# A minibinder interface on a mycobacterial DUF1330 protein

The binder covers a surface where a helix lies beside several strands in its target, a DUF1330 domain-containing protein from Mycobacteriaceae. Glycines, alanines and larger hydrophobic residues make up much of this patch, with acidic side chains scattered around them.

Target sequence: MTELPDISGALNDFPADAPVQMVNLLKFKEPDGLDSYLQYGAGVAPLLERAGAKVRYGGSMPAVLLGEEAKPWWDVILIVEYPTPAAFLEMVTSEEYAAVHVHRAAALERGELIATSNWPLTA

Starting sequence of the 65-residue minibinder: SKLYGFDFDEMAQKYKNLPSPKAGLIEMFIEMMEYVVNGEKKFTEEQKLEMLEEMKKTFKKVLKQ

In silico complex, binder last:
């Protein structure tokens, strides 16, 4: 099981004074996983606001157009931007977050959280 | 129905024709989260729970139509 020090170490390579985008790839448990995730969403929303986070993209019904797999393992992609890596770390290590995270854990058959930085595209 | 400036009927109509009811509900949830988190308006925990329940109720109603 990955611990908090591993997360912090992975984020040390990201610019400390720039936004980080957290890519959530989510597969919900049947039959009630989505309901649990909605409860998590309502509970985490104030923490996201306090952290200065922005919901940048949400998508469902993924289809593979180019690739070797017939379809992705995940149901939903959700991308949340935090103003800095420290803002994310402060939120996810808080007692308030731990209290709502139980609903996220109950919701997911499988989940991945992947940090990315902005790619400086001109178009 | 509208609560706190979010039009649940409009969103339910937008997503009622997705291949599954769960996909529609997910898309409504994403819209609601963008509204609640990204906006300048602040909502109490009670208001957010009301919005969540209204989202589920409205989507179910629209799917029956």
């Amino acid at each position: 099981m990955t611990e908090l020090p591993d997360i912090s170490g992975a984020l040390n390579d990201f610019p400390a004074d720039a936004p980080v985008q957290m890519v959530n790839l989510l597969k919900f448990k049947e039959p009630d996983g989505l309901d649990s995730y909605l409860q998590y969403g309502a509970g985490v929303a104030p923490l996201l606001e306090r952290a200065g986070a922005k919901v940048r993209y949400g998508g469902s019904m993924p289809a593979v157009l180019l690739g070797e797999e017939a379809k992705p393992w995940w149901d939903v992609i959700l991308i949340v931007e935090y103003p800095t890596p420290a803002a994310f770390l402060e939120m996810v290590t808080s007692e308030e977050y731990a209290a709502v995270h139980v609903h996220r854990a109950a919701a997911l058959e499988r989940g991945e959280l992947i940090a990315t930085s902005n790619w400086p595209l001109t178009a | 129905s509208k609560l706190y400036g979010f039009d649940f009927d409009e969103m339910a109509q937008k997503y009622k024709n997705l291949p599954s009811p769960k996909a529609g509900l997910i898309e409504m949830f994403i819209e609601m989260m963008e509204y609640v988190v990204n906006g300048e308006k602040k909502f109490t925990e009670e208001q957010k729970l009301e919005m969540l329940e209204e989202m589920k109720k409205t989507f179910k109603k629209v799917l029956k139509q």

All structures and binding outcomes described here are predicted by computation, and none comes from an experiment.

The binder's second helix meets both the target helix, from Leu34 to Leu48, and target strand residues such as Val55, Ser60 and Val76. Its third helix runs along the same target helix, while a binder loop rests against target Met61. Each candidate is made from the current lead, initially the starting design, and compared with it. Substitutions are always in the binder, and target residues are identified as such.

## The binder's contact helices and loop

The first candidate has histidine in place of Ile30 and phenylalanine in place of Glu34, and predicted affinity falls. The original residues lie against target Gly58 and Val55, respectively. The variant cannot be placed reliably on the target, so its contacts are unknown. The rings may crowd the strand, but neither substitution can be blamed individually.

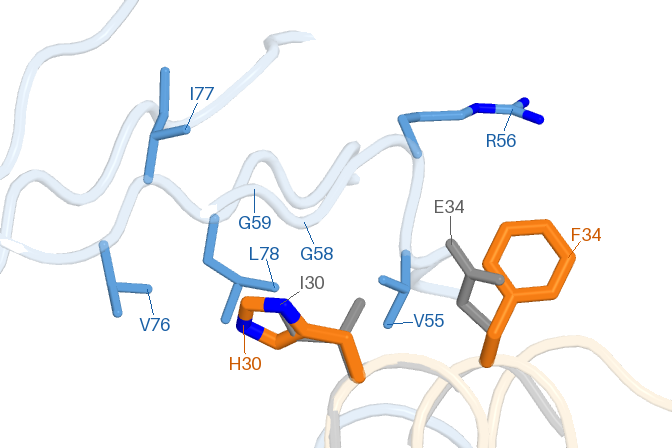
Histidine in place of Ile30 and phenylalanine in place of Glu34 near target Val55 and Gly58, with old side chains gray, new ones orange and target residues blue. Here and below, any dashes link polar atoms that lie close in one sampled model; the text counts only contacts that most of the models share.

Valine in place of Leu52 gives a predicted gain and is carried forward. Both side chains touch target Leu38. With valine, binder Lys48 and Leu49 reach target Ala42 and binder Glu45 reaches target Gly43, although binder Leu25 leaves target Leu38. Removing leucine's bulky tip may let the third helix settle closer.

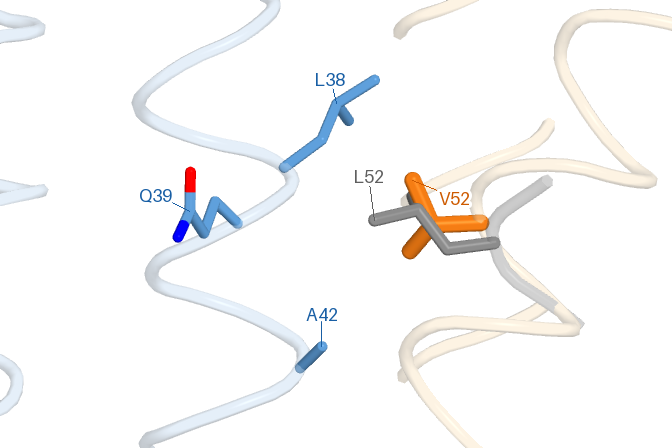
Valine in place of Leu52, beside target Leu38, Gln39 and Ala42.

Arginine in place of Glu27, together with phenylalanine in place of Lys56, is expected to hurt. Arginine still hydrogen bonds to target Ser60 but lacks glutamate's bond to that residue's backbone. Phenylalanine rests on target Asp35, whereas lysine lies against target Leu38. Other packing also disappears, including that of binder Ile26 with target Phe28, and either substitution could be responsible.

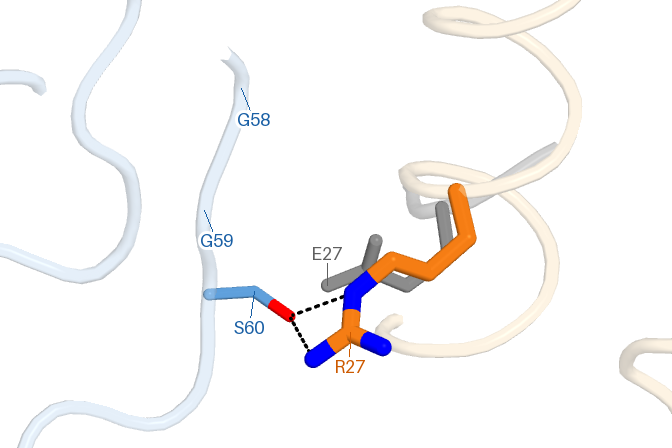
Arginine in place of Glu27, beside target Gly58, Gly59 and Ser60.

In the loop, phenylalanine in place of Pro19 is computed to be unfavorable. Both residues touch target Met61, so the contacts offer no explanation. Proline's rigidity may help to shape the loop.

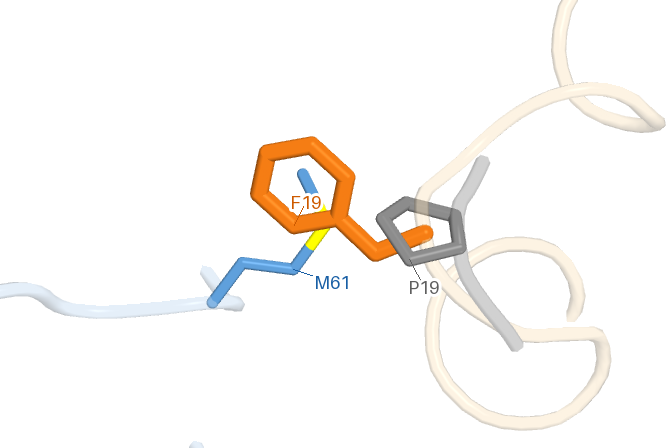
Phenylalanine in place of Pro19, next to target Met61.

## The target's Val55 strand and neighboring helix

With threonine in place of Val37, predicted affinity falls. Valine sits among target Ala45, Leu48 and Val55, and threonine loses the contact with that alanine. The side chains are similar in shape, but threonine exchanges a methyl group for a hydroxyl, which probably suits these nonpolar surroundings poorly.

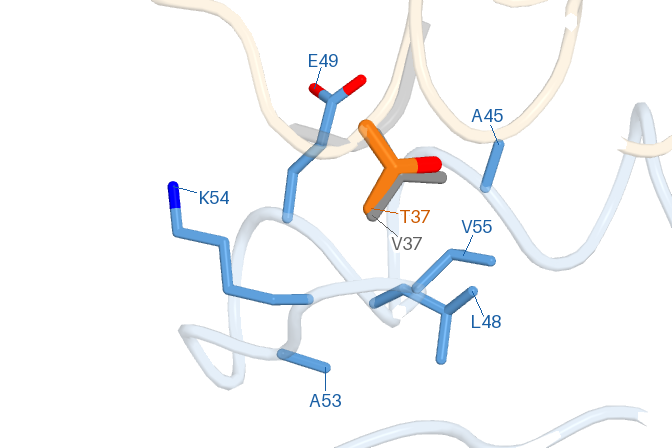
Threonine in place of Val37, among target Ala45, Leu48 and Val55.

Isoleucine in place of Asn38 brings a large predicted loss. Asparagine lies against target Lys54 and Val55, and its side chain hydrogen bonds to the latter's backbone. No dependable bound arrangement emerges for the variant, but a hydrocarbon side chain cannot supply that bond, which is a plausible cause.

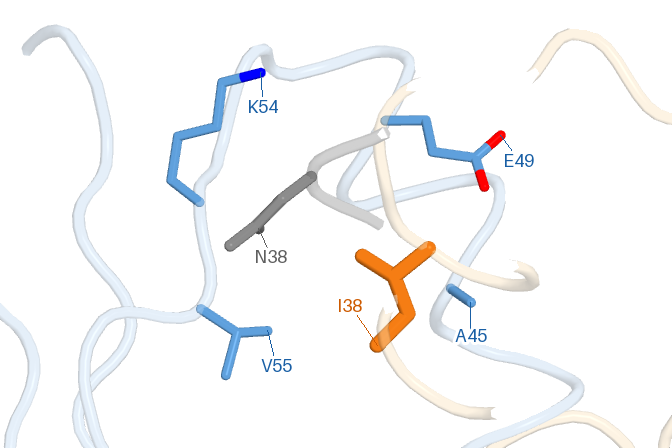
Isoleucine in place of Asn38, overlaid on the earlier design's pose near target Lys54 and Val55.

Glutamate in place of Val52 leaves predicted affinity essentially unchanged, and valine stays. Glutamate still touches target Leu38 and adds a hydrogen bond to the backbone of target Ala42. The cost of drawing a carboxylate out of water may offset the new bond.

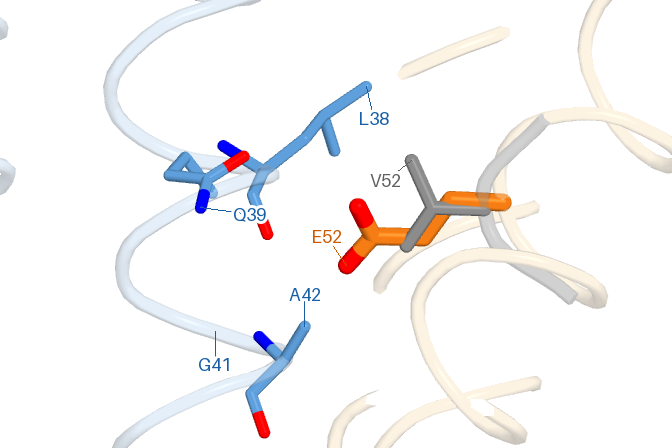
Glutamate in place of Val52, beside target Leu38 and Ala42.

## The margins of the patch

Tyrosine in place of Ala23, combined with valine in place of Glu45, is predicted to boost binding, and both enter the current lead. Alanine touches only target Met61, while the larger ring also covers target Ser60. At binder position 45, contact moves from target Gly43 to Pro46, a suitably nonpolar partner for valine. Binder Lys22 also gains a salt bridge to target Asp75. The benefit cannot be divided between the substitutions.

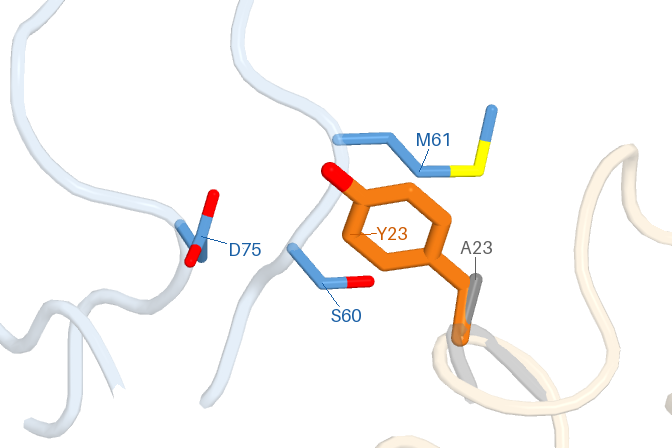
Tyrosine in place of Ala23, with target Ser60, Met61 and Asp75.

Aspartate in place of Lys56 makes predicted affinity fall sharply. In the current lead, lysine forms a salt bridge with target Asp35 and lies along target Leu38. Aspartate gives up both interactions and sets a negative charge near target Asp35, probably turning attraction into repulsion.

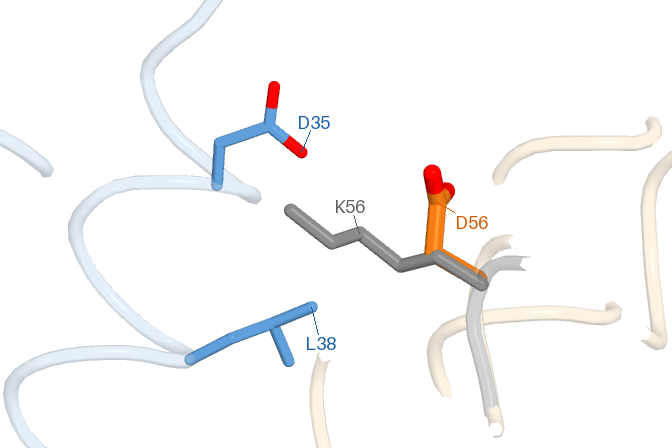
Aspartate in place of Lys56, near target Asp35 and Leu38.

## Around target Leu38 and Val55

A candidate with asparagine in place of Lys22 and glutamine in place of Phe29 is computed to be strongly unfavorable. Lysine's salt bridges to target Glu30 and Asp75 vanish, leaving the shorter, neutral asparagine only grazing the surface. Phenylalanine spans target Tyr37, Leu38 and Gly41, of which glutamine retains just the leucine. Lost charge pairing and lost packing may both contribute.

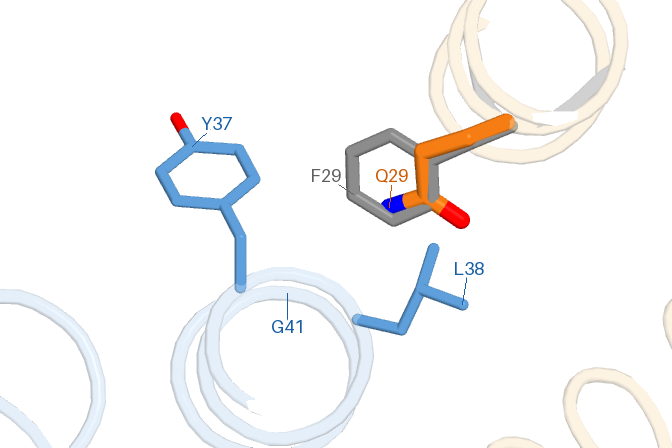
Glutamine in place of Phe29, beside target Tyr37, Leu38 and Gly41.

Phenylalanine in place of Asn38 is expected to hurt considerably. As with isoleucine, the variant's position on the target is uncertain. The ring cannot reproduce asparagine's hydrogen bond to the backbone of target Val55, and it may also be too large for the site.

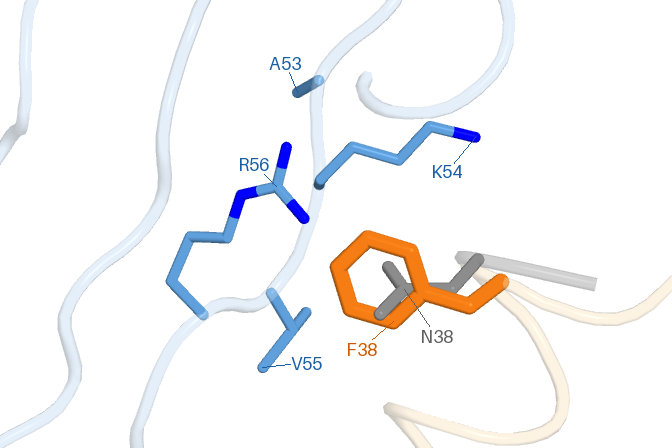
Phenylalanine in place of Asn38, overlaid on the earlier design's pose near target Lys54 and Val55.

Glutamate in place of Met55 yields a predicted loss. Methionine rests against target Leu38, which glutamate scarcely reaches. A flexible, nonpolar side chain presumably covers this leucine better than a carboxylate does.

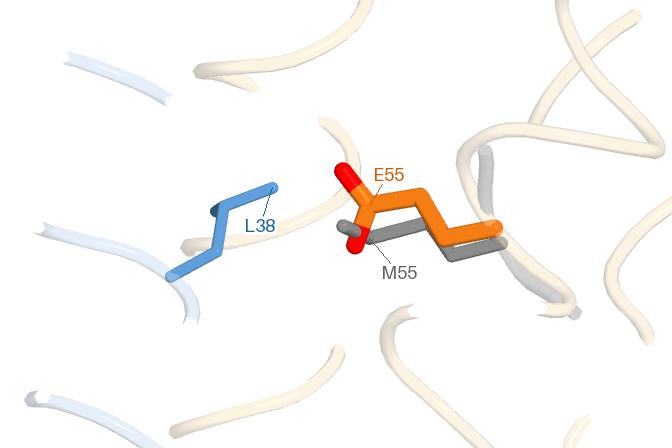
Glutamate in place of Met55, next to target Leu38.

Leucine in place of Phe29 is predicted to diminish binding greatly. It preserves contact with target Tyr37 and Leu38 but misses target Gly41, which binder Met33 also ceases to touch. Hydrophobicity alone seems insufficient: glycine leaves a hollow on a helix surface that a long, flat ring may fill better.

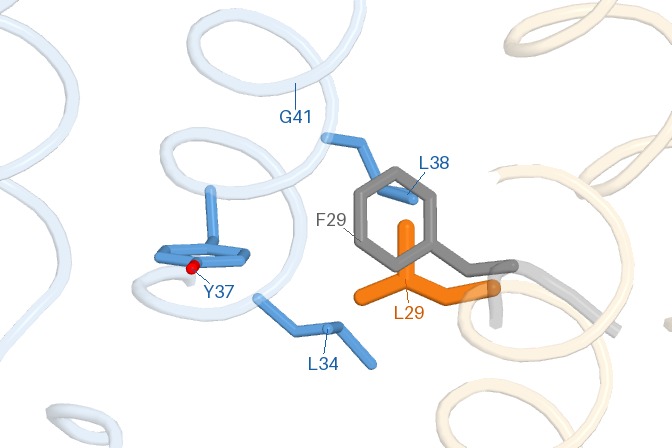
Leucine in place of Phe29, with target Leu34, Tyr37, Leu38 and Gly41.

With leucine in place of Ile26 and tyrosine in place of Phe29, predicted affinity falls steeply. Leucine keeps isoleucine's partners, target Phe28, Leu34 and Val76, and tyrosine still spans target Tyr37, Leu38 and Gly41. The contacts therefore do not account for the result. Altered branching or a partly buried hydroxyl could matter, but the effects are not separated.

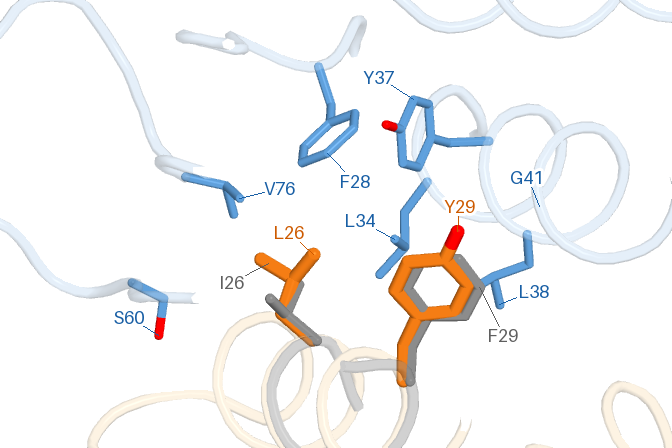
Leucine in place of Ile26 and tyrosine in place of Phe29, near target Phe28, Tyr37, Gly41 and Val76.

Glutamine in place of Val45 produces a large predicted loss. Valine's contact with target Pro46 gives way to a hydrogen bond with the backbone of target Ala42, and binder Lys42 parts from target Glu49. Nonpolar packing against the proline appears to be worth more than the new polar bond.

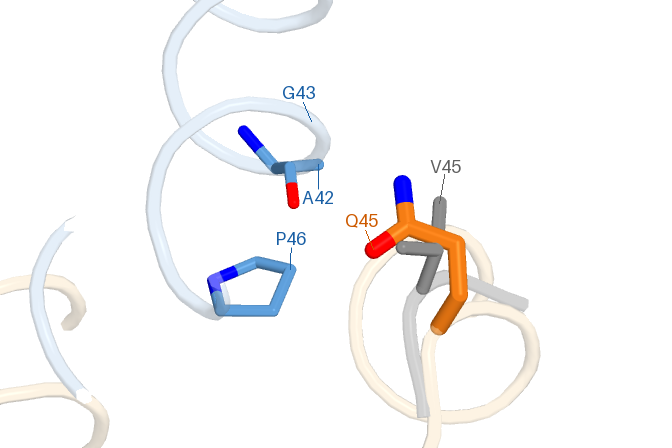
Glutamine in place of Val45, beside target Ala42, Gly43 and Pro46.

Alanine in place of Phe29 is computed to be highly unfavorable. Its methyl group merely brushes target Leu38 and falls short of target Tyr37 and Gly41. Binder Met33 also loses target Gly41, and binder Lys56 loses target Leu38, suggesting that the ring supports the packing around it.

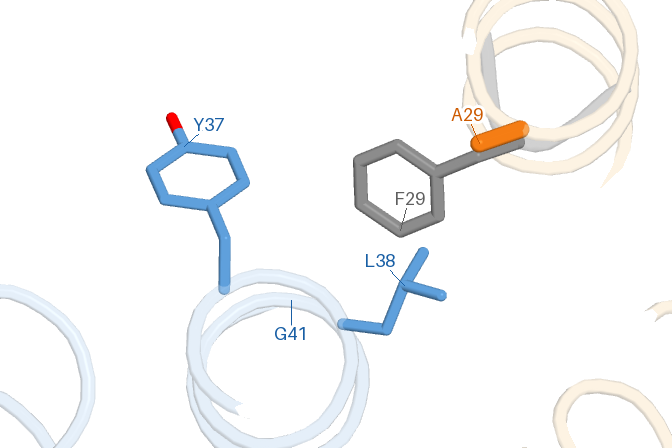
Alanine in place of Phe29, facing target Tyr37, Leu38 and Gly41.

Serine in place of Asn38 is predicted to diminish binding substantially. It still hydrogen bonds to the backbone of target Val55 but lacks asparagine's packing against target Lys54 and Val55. Taken with the isoleucine and phenylalanine candidates, this suggests that the site needs both a polar group and enough bulk to lie against the strand.

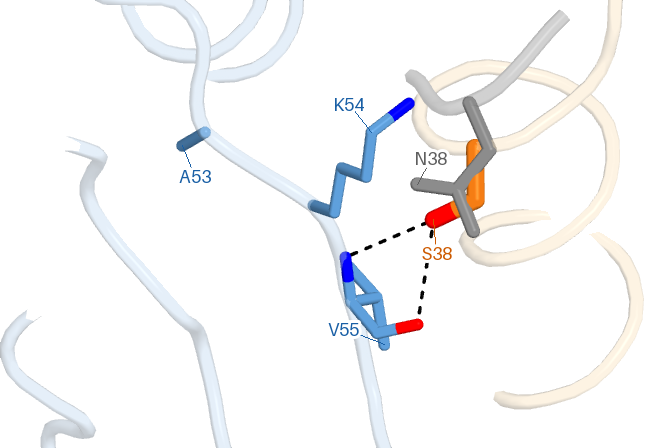
Serine in place of Asn38, alongside target Ala53, Lys54 and Val55.

## Near target Ala42 and Met61

Predicted affinity rises with valine in place of Lys48, and this candidate becomes the current lead. Lysine touches target Ala42, Ala45 and Pro46 and forms a salt bridge with target Glu49, whereas valine touches only target Ala42. However, binder Lys42 takes over the salt bridge, binder Val45 reaches target Gly43, and binder Ile30 meets target Leu78. The smaller residue may allow a better overall fit without sacrificing the charge pairing.

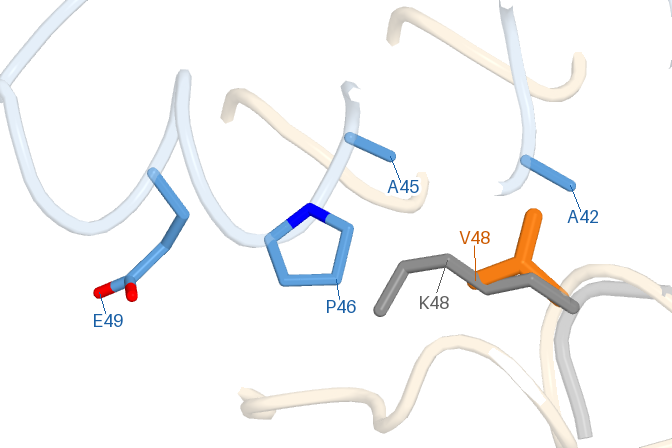
Valine in place of Lys48, with target Ala42, Ala45, Pro46 and Glu49.

Histidine in place of Leu18, paired with tryptophan in place of Glu34, is expected to hurt, and neither is retained. These positions still touch target Met61 and Val55, respectively, and binder Tyr23 gains packing against target Asp75. Nothing in those contacts explains the loss or assigns it to either substitution.

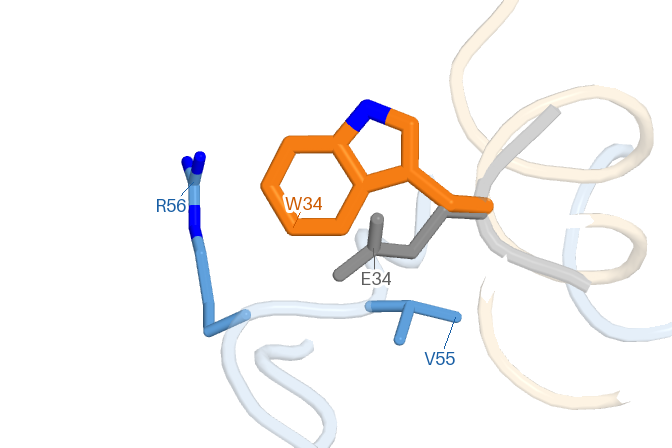
Tryptophan in place of Glu34, beside target Val55 and Arg56.

## The interface as a whole

The best design carries tyrosine in place of Ala23 and valine in place of each of Glu45, Lys48 and Leu52. Its predicted affinity is far above that of the starting design, and its interface is modelled with confidence.

Final sequence: SKLYGFDFDEMAQKYKNLPSPKYGLIEMFIEMMEYVVNGEKKFTVEQVLEMVEEMKKTFKKVLKQ

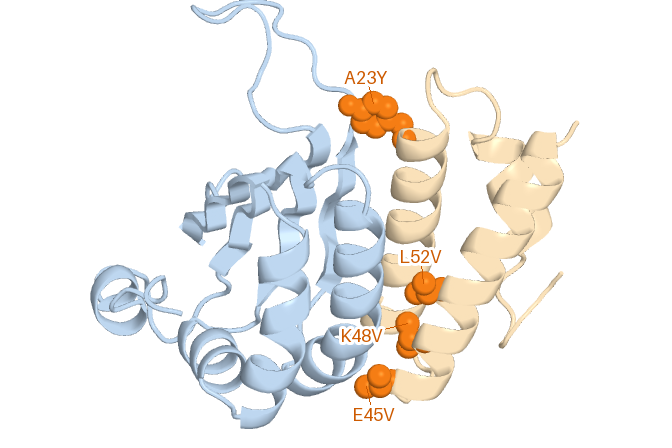
The whole final complex, with the target pale blue, the binder pale orange and side chains that differ from the start as orange spheres.

On the binder's second helix, the predictions favor phenylalanine at position 29, covering target Tyr37, Leu38 and Gly41, and asparagine at 38, both packing and hydrogen bonding at target Val55. Nonpolar valine is preferred to threonine at 37. Binder Lys22, Ile26, Glu27 and Ile30 also look worth keeping, although each is altered only in combination. Binder Tyr23, likewise never isolated, covers target Ser60 and Met61 and hydrogen bonds to target Asp75 in the final model. In the preceding binder loop, Pro19 is preferred to phenylalanine.

On the third helix, the predictions favor compact valines at positions 45 and 48, facing the target stretch from Ala42 to Pro46. Position 52 accepts valine or glutamate about equally. Near target Leu38, nonpolar methionine suits position 55, and lysine at 56 complements target Asp35.

The predictions argue against shrinking binder Phe29, making binder Asn38 smaller or hydrophobic, placing a negative charge beside target Asp35, and trading the nonpolar contacts of binder positions 37, 45 and 55 for polar side chains.